# Editing a nanobody against an archaeal DUF2203 protein

The surface this nanobody covers spans helices, strands and loops of an archaeal DUF2203 domain-containing protein, mixing hydrophobic and charged side chains. All structures and binding effects here are computed, not measured.

Target: MTRVYFSVQEANDLIKKIKPQVDKLFELNEQLHLLDNTKIEFDDDSTKSFLLEVELNKNFHEKNVELYTLLGDLIEQGCIVRDLDKMEINFYSKHDKKEILLCWKPSEEQILYWHYLGEDPEKKKSVKQLREEKIDALKKLV

Starting nanobody: QVQLQESGGGLVQAGGSLRLSCAASGNISIPLEMGWYRQAPGKEREFVAAINVFLNADYADSVKGRFTISRDNAKNTVYLQMNSLKPEDTAVYYCASGFGDYWGQGTQVTVSS

This is the structural model for those sequences.
Amino acid sequence: MTRVYFSVQEANDLIKKIKPQVDKLFELNEQLHLLDNTKIEFDDDSTKSFLLEVELNKNFHEKNVELYTLLGDLIEQGCIVRDLDKMEINFYSKHDKKEILLCWKPSEEQILYWHYLGEDPEKKKSVKQLREEKIDALKKLV
Amino acid sequence: QVQLQESGGGLVQAGGSLRLSCAASGNISIPLEMGWYRQAPGKEREFVAAINVFLNADYADSVKGRFTISRDNAKNTVYLQMNSLKPEDTAVYYCASGFGDYWGQGTQVTVSS
Repeated sequence: MTRVYFSVQEANDLIKKIKPQVDKLFELNEQLHLLDNTKIEFDDDSTKSFLLEVELNKNFHEKNVELYTLLGDLIEQGCIVRDLDKMEINFYSKHDKKEILLCWKPSEEQILYWHYLGEDPEKKKSVKQLREEKIDALKKLV
Repeated sequence: QVQLQESGGGLVQAGGSLRLSCAASGNISIPLEMGWYRQAPGKEREFVAAINVFLNADYADSVKGRFTISRDNAKNTVYLQMNSLKPEDTAVYYCASGFGDYWGQGTQVTVSS
């Protein structure tokens, strides 16, 4: 399967389009954590208590289906979701013939950082240094 | 918090095979991506293979056709089947999740000629 590589500009164009989907993805994840961490103790044997428990389980599974459907759609568009709890989206790109990850958090309006594939994510670098080398590489493709 | 435990490394002759395992534990969430990286002495750590929850796999060009990554979501375990091993595959192999957010301690793979 061929990887899809993005320039910084291509990734910036895409995140404007997908931001509502990404916001929904992380919202669903938060809702699932809330449901999972909520332990409701039913101390009565009523049918009402049983039916409420069934309804909560139904809601939990419906949200999981929605979350993984949305995750699948984002992955098909070239998004990398590192960890649902990190609220970060990445994109494959290239720098100096090596594979890199462009890093975007939904709270940011554009791609600000990158790092080499397999490198410590704490070693993020600014995308400003990529601009001139990307322009040179793109001129060669045309 | 995610803890990663590798196993299956060892010494093998060129042309042989090994199967690495990495079990994830800790948080109840299934890791969305798990993968393998390797580091030979004096070299930078490099990507080997990764697999997501939908079982889409990706490989470094140097291992395509020889290595196969798989995962068992029920066990939160990822496997790396390494066939047709070469001396240049000698390295410490690290399991990783989240594209390097979490790392195992590594397992040595040594391929003798």

Numbering runs sequentially along each chain, without an antibody scheme. Edited residues belong to the binder. Each mutant is made from, and compared with, the best so far, called the working design.

## 1. I28T

I28, in CDR1, only grazes target D36. Does the I28T mutant retain less affinity than the working design?

Prediction: No, it is expected to retain about the same.

T28 finds no steady partner, and binder G98 loses its backbone hydrogen bond to target R82. The isoleucine seems to contribute little, but the edit is not adopted.

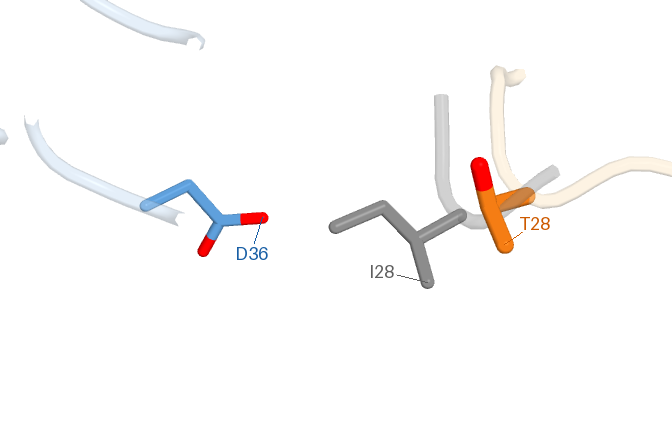
I28T near target D36, with the old side chain gray, the new one orange and target residues blue. Only one of the repeated predictions is pictured each time, with dashes for its possible hydrogen bonds; only those that persist from model to model count as bonds in the text.

## 2. G98N

G98, in CDR3, hydrogen-bonds through its backbone to target R82. What does G98N do to affinity?

Prediction: It raises the modelled affinity.

N98 packs against R82 and hydrogen-bonds to its backbone, a grip that probably anchors the loop. In the framework, E44, R45 and F47 gain contacts with target K98, G118 and R3, respectively. G98N joins the working design.

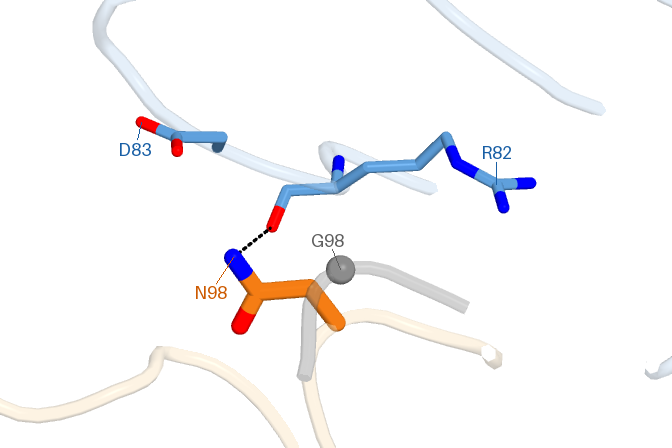
G98N with target R82 and D83.

## 3. G100S

G100, in CDR3, brushes target R82. Would G100S be a gain or a loss for binding?

Prediction: A loss in computed binding.

S100 merely skims target G118, while binder E44, R45 and D58 lose contacts. The loop may need glycine's small size or backbone freedom.

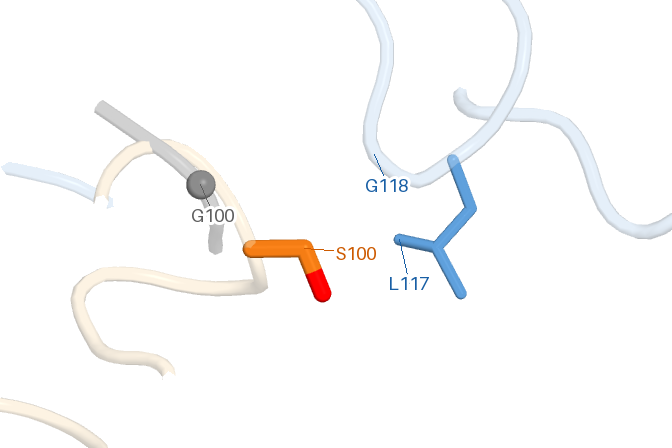
G100S with target L117 and G118.

## 4. L32W

L32, in CDR1, rests against target L71, V81 and L84. What is the impact of L32W on binding strength?

Prediction: Expected binding strength decreases sharply.

W32 reaches target Y68 and L71 but gives up V81 and L84, and binder N98 loses its hold on R82. The ring is probably too bulky for this hydrophobic patch.

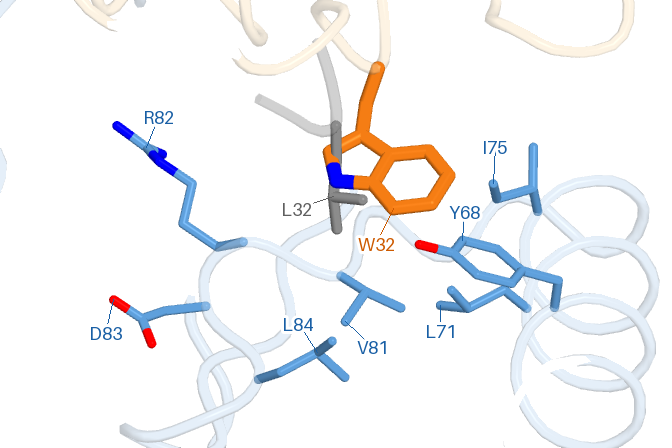
L32W with target Y68, L71, V81, L84 and nearby residues.

## 5. F99V

F99, in CDR3, lies against target I80 and R82, and its backbone hydrogen-bonds to R82. Does F99V affect binding?

Prediction: It seems to, as modelled binding weakens.

V99 touches target I80, Y92 and L101 but lets go of R82, and binder L32 leaves target L84. Valine may be too short to cover both I80 and R82.

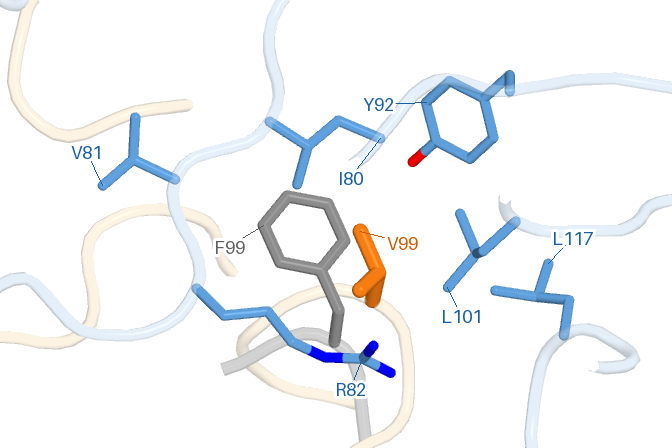
F99V with target I80, R82, Y92, L101 and nearby residues.

## 6. F54I/F99R

F54, in CDR2, covers target helix residues Y68, L71, G72 and I75, while F99 meets I80 and R82. Is F54I/F99R bad news for binding?

Prediction: Yes, predicted binding suffers badly.

No reliable bound arrangement emerges. Losing the ring at 54 could hurt, as could placing a positive charge near R82, but the effects cannot be separated.

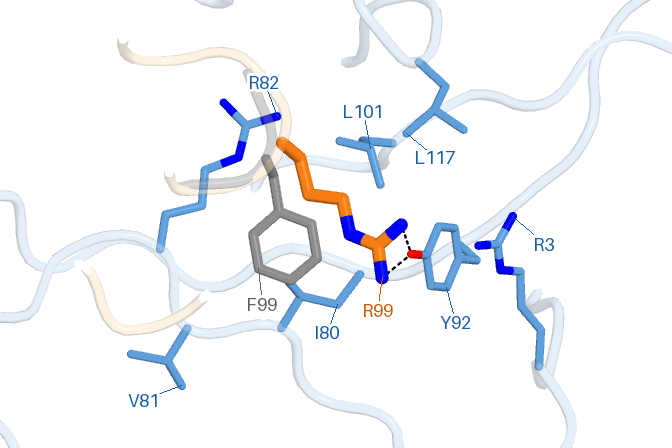
The F99R edit with target I80, R82, Y92, L101 and nearby residues.

## 7. A57T/F99V

A57, in CDR2, lightly touches target M1, and F99 sits against I80 and R82. Does A57T/F99V retain less affinity than the working design?

Prediction: Yes, it is expected to retain far less.

T57 forms a backbone-to-backbone hydrogen bond with M1. V99 meets target I80, Y92 and L101 and keeps the backbone bond to R82, while binder R45 loses its bond to G118. The drop exceeds that of F99V alone, suggesting that threonine adds a cost, though its contacts do not show why.

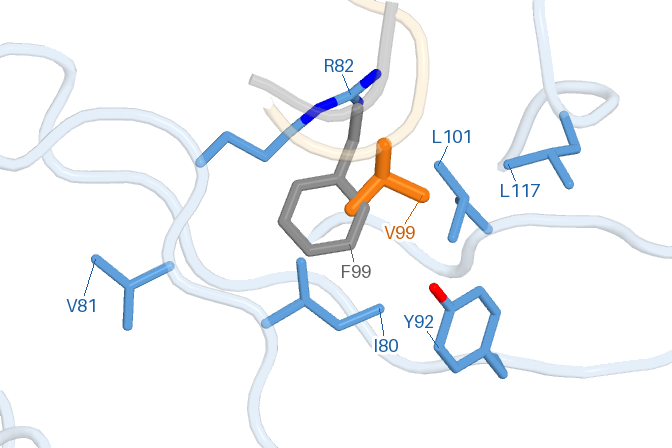
The F99V edit with target I80, R82, Y92, L101 and nearby residues.

## 8. G100S/Y102E

In CDR3, G100 grazes target R82 and Y102 has no lasting target contact. What does G100S/Y102E do to affinity?

Prediction: It greatly reduces the computed affinity.

The binder has no dependable placement. Since G100S alone costs less, Y102E probably adds harm, perhaps by bringing negative charge toward target D83.

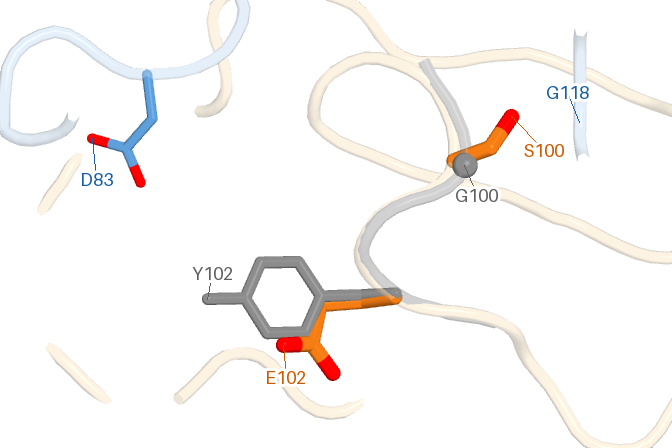
G100S/Y102E laid onto the earlier design's pose, with target D83 and G118.

## 9. F99Y

The F99 ring contacts target I80 and R82. Would F99Y be a gain or a loss?

Prediction: Neither, as modelled binding stays about level.

Y99 keeps those contacts and the backbone bond to R82, and also reaches target Y92. The ring apparently does the same job with a hydroxyl attached. The working design keeps F99.

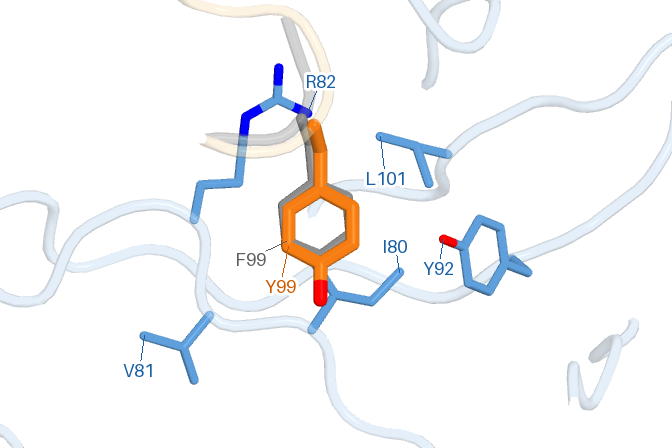
F99Y with target I80, V81, R82, Y92 and L101.

## 10. N98V

N98 leans on target R82 and hydrogen-bonds to its backbone. How does N98V change binding strength?

Prediction: Expected binding strength falls steeply.

The complex cannot be modelled with confidence. Valine lacks the hydrogen-bonding amide, and because glycine is tolerated here, its branched shape may also crowd the loop.

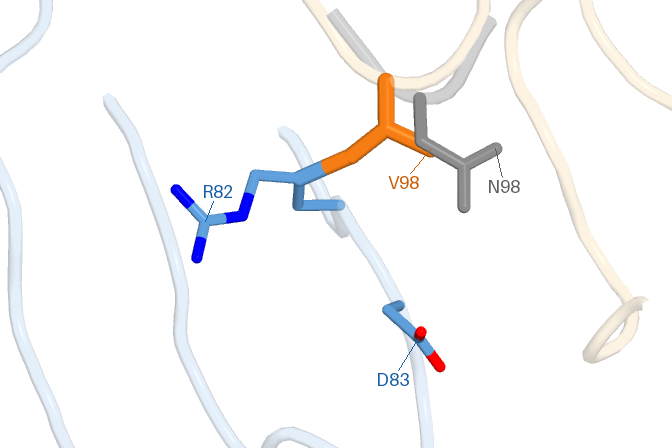
N98V with target R82 and D83.

## 11. F99S

F99 sets a large nonpolar side chain against target I80 and R82. Does F99S affect binding?

Prediction: It seems to, as computed binding weakens greatly.

S99 hydrogen-bonds to target Y92 and touches L101, but abandons I80 and R82. Binder R45 also loses its bond to G118. A small polar group apparently cannot replace the lost hydrophobic bulk.

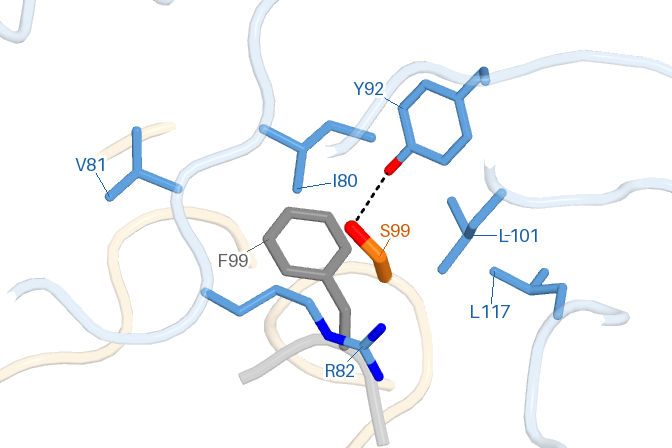
F99S with target I80, R82, Y92, L101 and nearby residues.

## 12. D58T/N98L

D58, in CDR2, forms a salt bridge with target R3, and N98 grips the R82 backbone. Is D58T/N98L bad news for binding?

Prediction: Yes, modelled binding suffers severely.

No trustworthy complex results. The edits remove both the charge that pairs with R3 and the amide that bonds to R82, so either could be responsible.

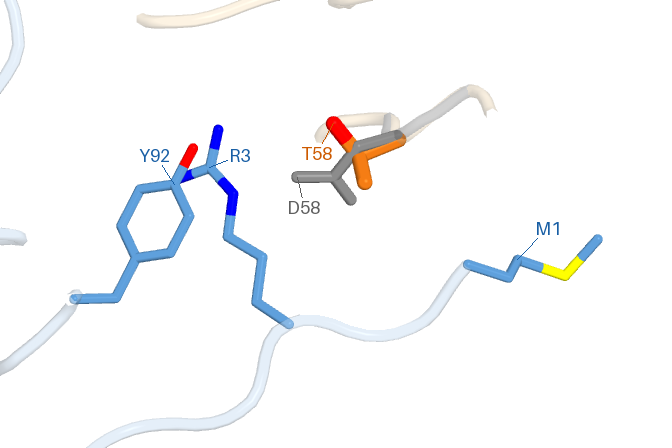
D58T laid onto the earlier design's pose, with target M1, R3 and Y92.

## 13. A57P

A57 makes only glancing contact with target M1. Does A57P retain less affinity than the working design?

Prediction: No, it is expected to hold more.

P57 forms a backbone-to-backbone hydrogen bond with M1. Threonine does too, so the benefit more likely comes from proline stiffening this stretch in a suitable shape. A57P joins the working design.

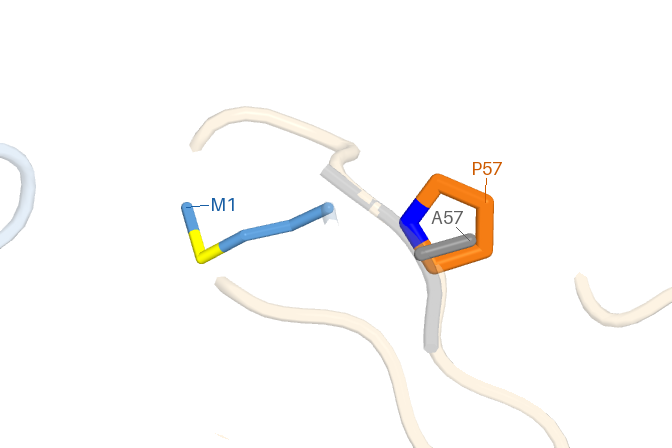
A57P with target M1.

## 14. P57Y

P57 hydrogen-bonds through its backbone to target M1. What does P57Y do to affinity?

Prediction: It reduces the computed affinity.

Y57 keeps the same bond, so the contacts do not explain the drop. Losing proline's rigidity is a plausible cause.

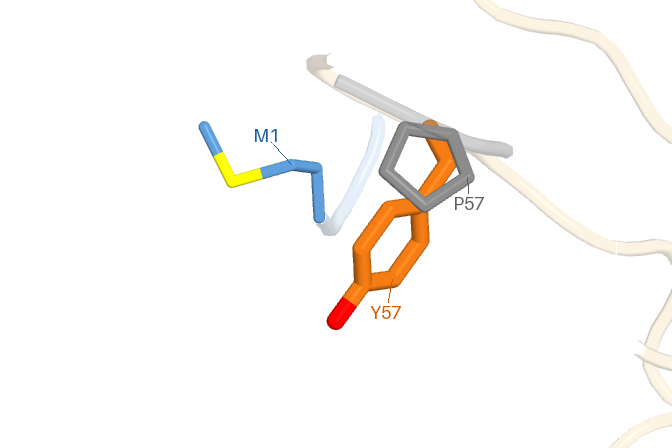
P57Y with target M1.

## 15. G100R

G100 now skims target G118 and P121. Would G100R be a gain or a loss?

Prediction: A large loss in modelled binding.

R100 settles against target L117, but binder Y37, E44 and D58 lose contacts with G118, K98 and R3, respectively. As with serine, a side chain here seems to disturb the wider interface.

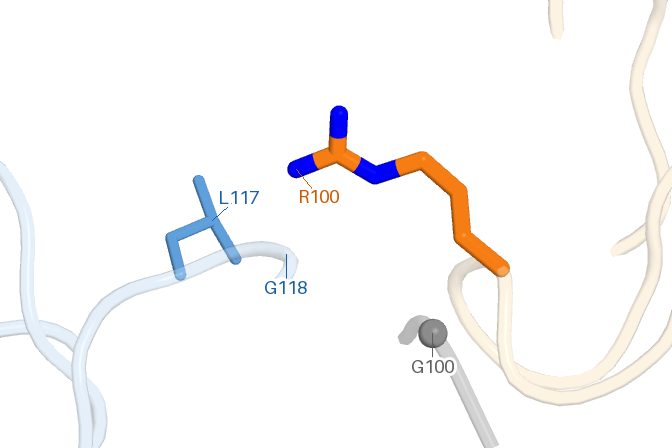
G100R with target L117 and G118.

## 16. F99M/D101S

F99 contacts target I80 and R82, while D101, also in CDR3, forms salt bridges with R82 and K86. What is the impact of F99M/D101S on binding strength?

Prediction: Expected binding strength increases.

M99 spans target I80, R82, Y92 and L101, whereas S101 only brushes R82, E88 and P121. Binder I28 gains packing against H33, and Y102 a hydrogen bond to K86. Flexible methionine may fit the patch better, and serine may ease repulsion from nearby acidic residues, but neither edit is tested alone. Both join the working design.

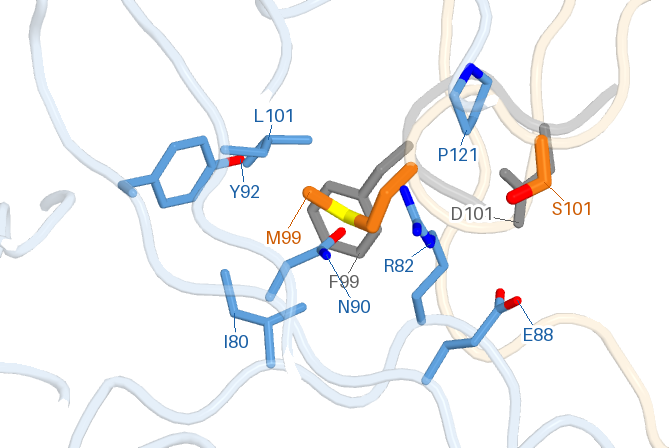
F99M/D101S with target I80, R82, E88, Y92, L101 and nearby residues.

## 17. I28G

I28 now rests against target H33. Does I28G affect binding?

Prediction: It does not appear to, as computed binding is about unchanged.

G28 only grazes target H33 and D85, but binder S29 picks up contacts with N29, L84 and D85, which may compensate. The working design keeps I28.

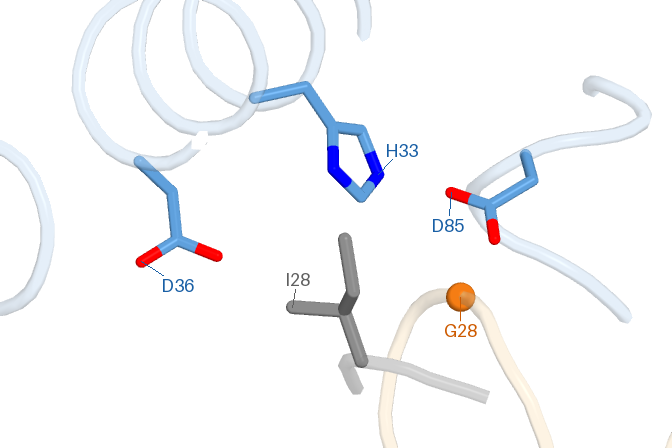
I28G with target H33, D36 and D85.

## 18. N98D

N98 packs against target R82 and hydrogen-bonds to both its backbone and D83. Is N98D bad news for binding?

Prediction: Yes, predicted binding suffers heavily.

D98 still touches R82 but loses the hydrogen bonds and puts negative charge beside D83. Binder I28 and Y102 also lose their contacts. With the shape nearly unchanged, repulsion and the missing hydrogen-bond donor are the likely causes.

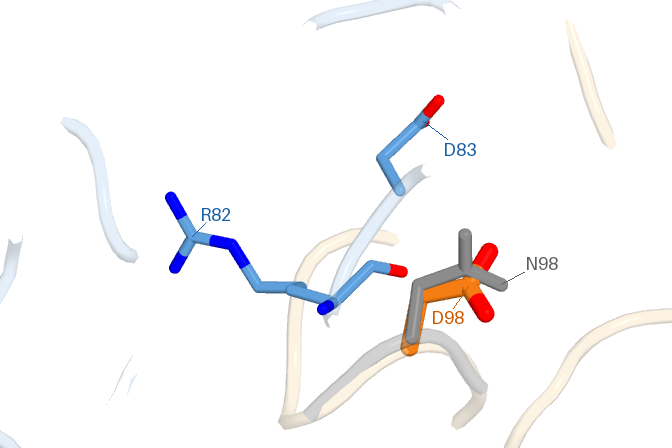
N98D with target R82 and D83.

## The resulting design

The best design carries A57P/G98N/F99M/D101S. It is predicted to bind far better than the starting nanobody, with a confidently modelled interface.

Final nanobody: QVQLQESGGGLVQAGGSLRLSCAASGNISIPLEMGWYRQAPGKEREFVAAINVFLNPDYADSVKGRFTISRDNAKNTVYLQMNSLKPEDTAVYYCASNMGSYWGQGTQVTVSS

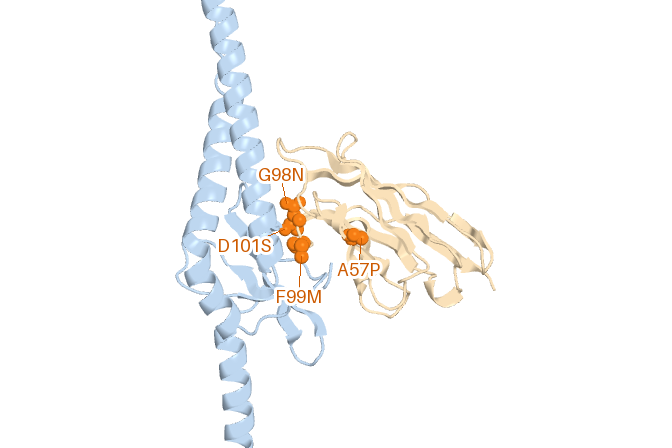
The final complex, with the target pale blue, the binder pale orange and side chains that differ from the start as orange spheres.

## What this target wants from a binder

The predictions favor a CDR3 fitted around target R82. Position 98 does best with asparagine, whose neutral amide bonds to the R82 backbone and D83. Position 99 suits a large, mostly nonpolar side chain against I80 and R82: phenylalanine, tyrosine or, alongside S101, methionine. Position 100 prefers glycine, and the salt bridges at 101 are dispensable, at least with M99.

Elsewhere, the models favor leucine at 32 against target L71, V81 and L84, and proline at 57 beside M1. Binder F54 on the target helix and D58 paired with R3 persist in the best design, though neither is tested alone. Position 28 is tolerant.

The predictions argue against tryptophan at 32, threonine or tyrosine at 57, valine or aspartate at 98, small side chains at 99, serine or arginine at 100, and probably glutamate at 102.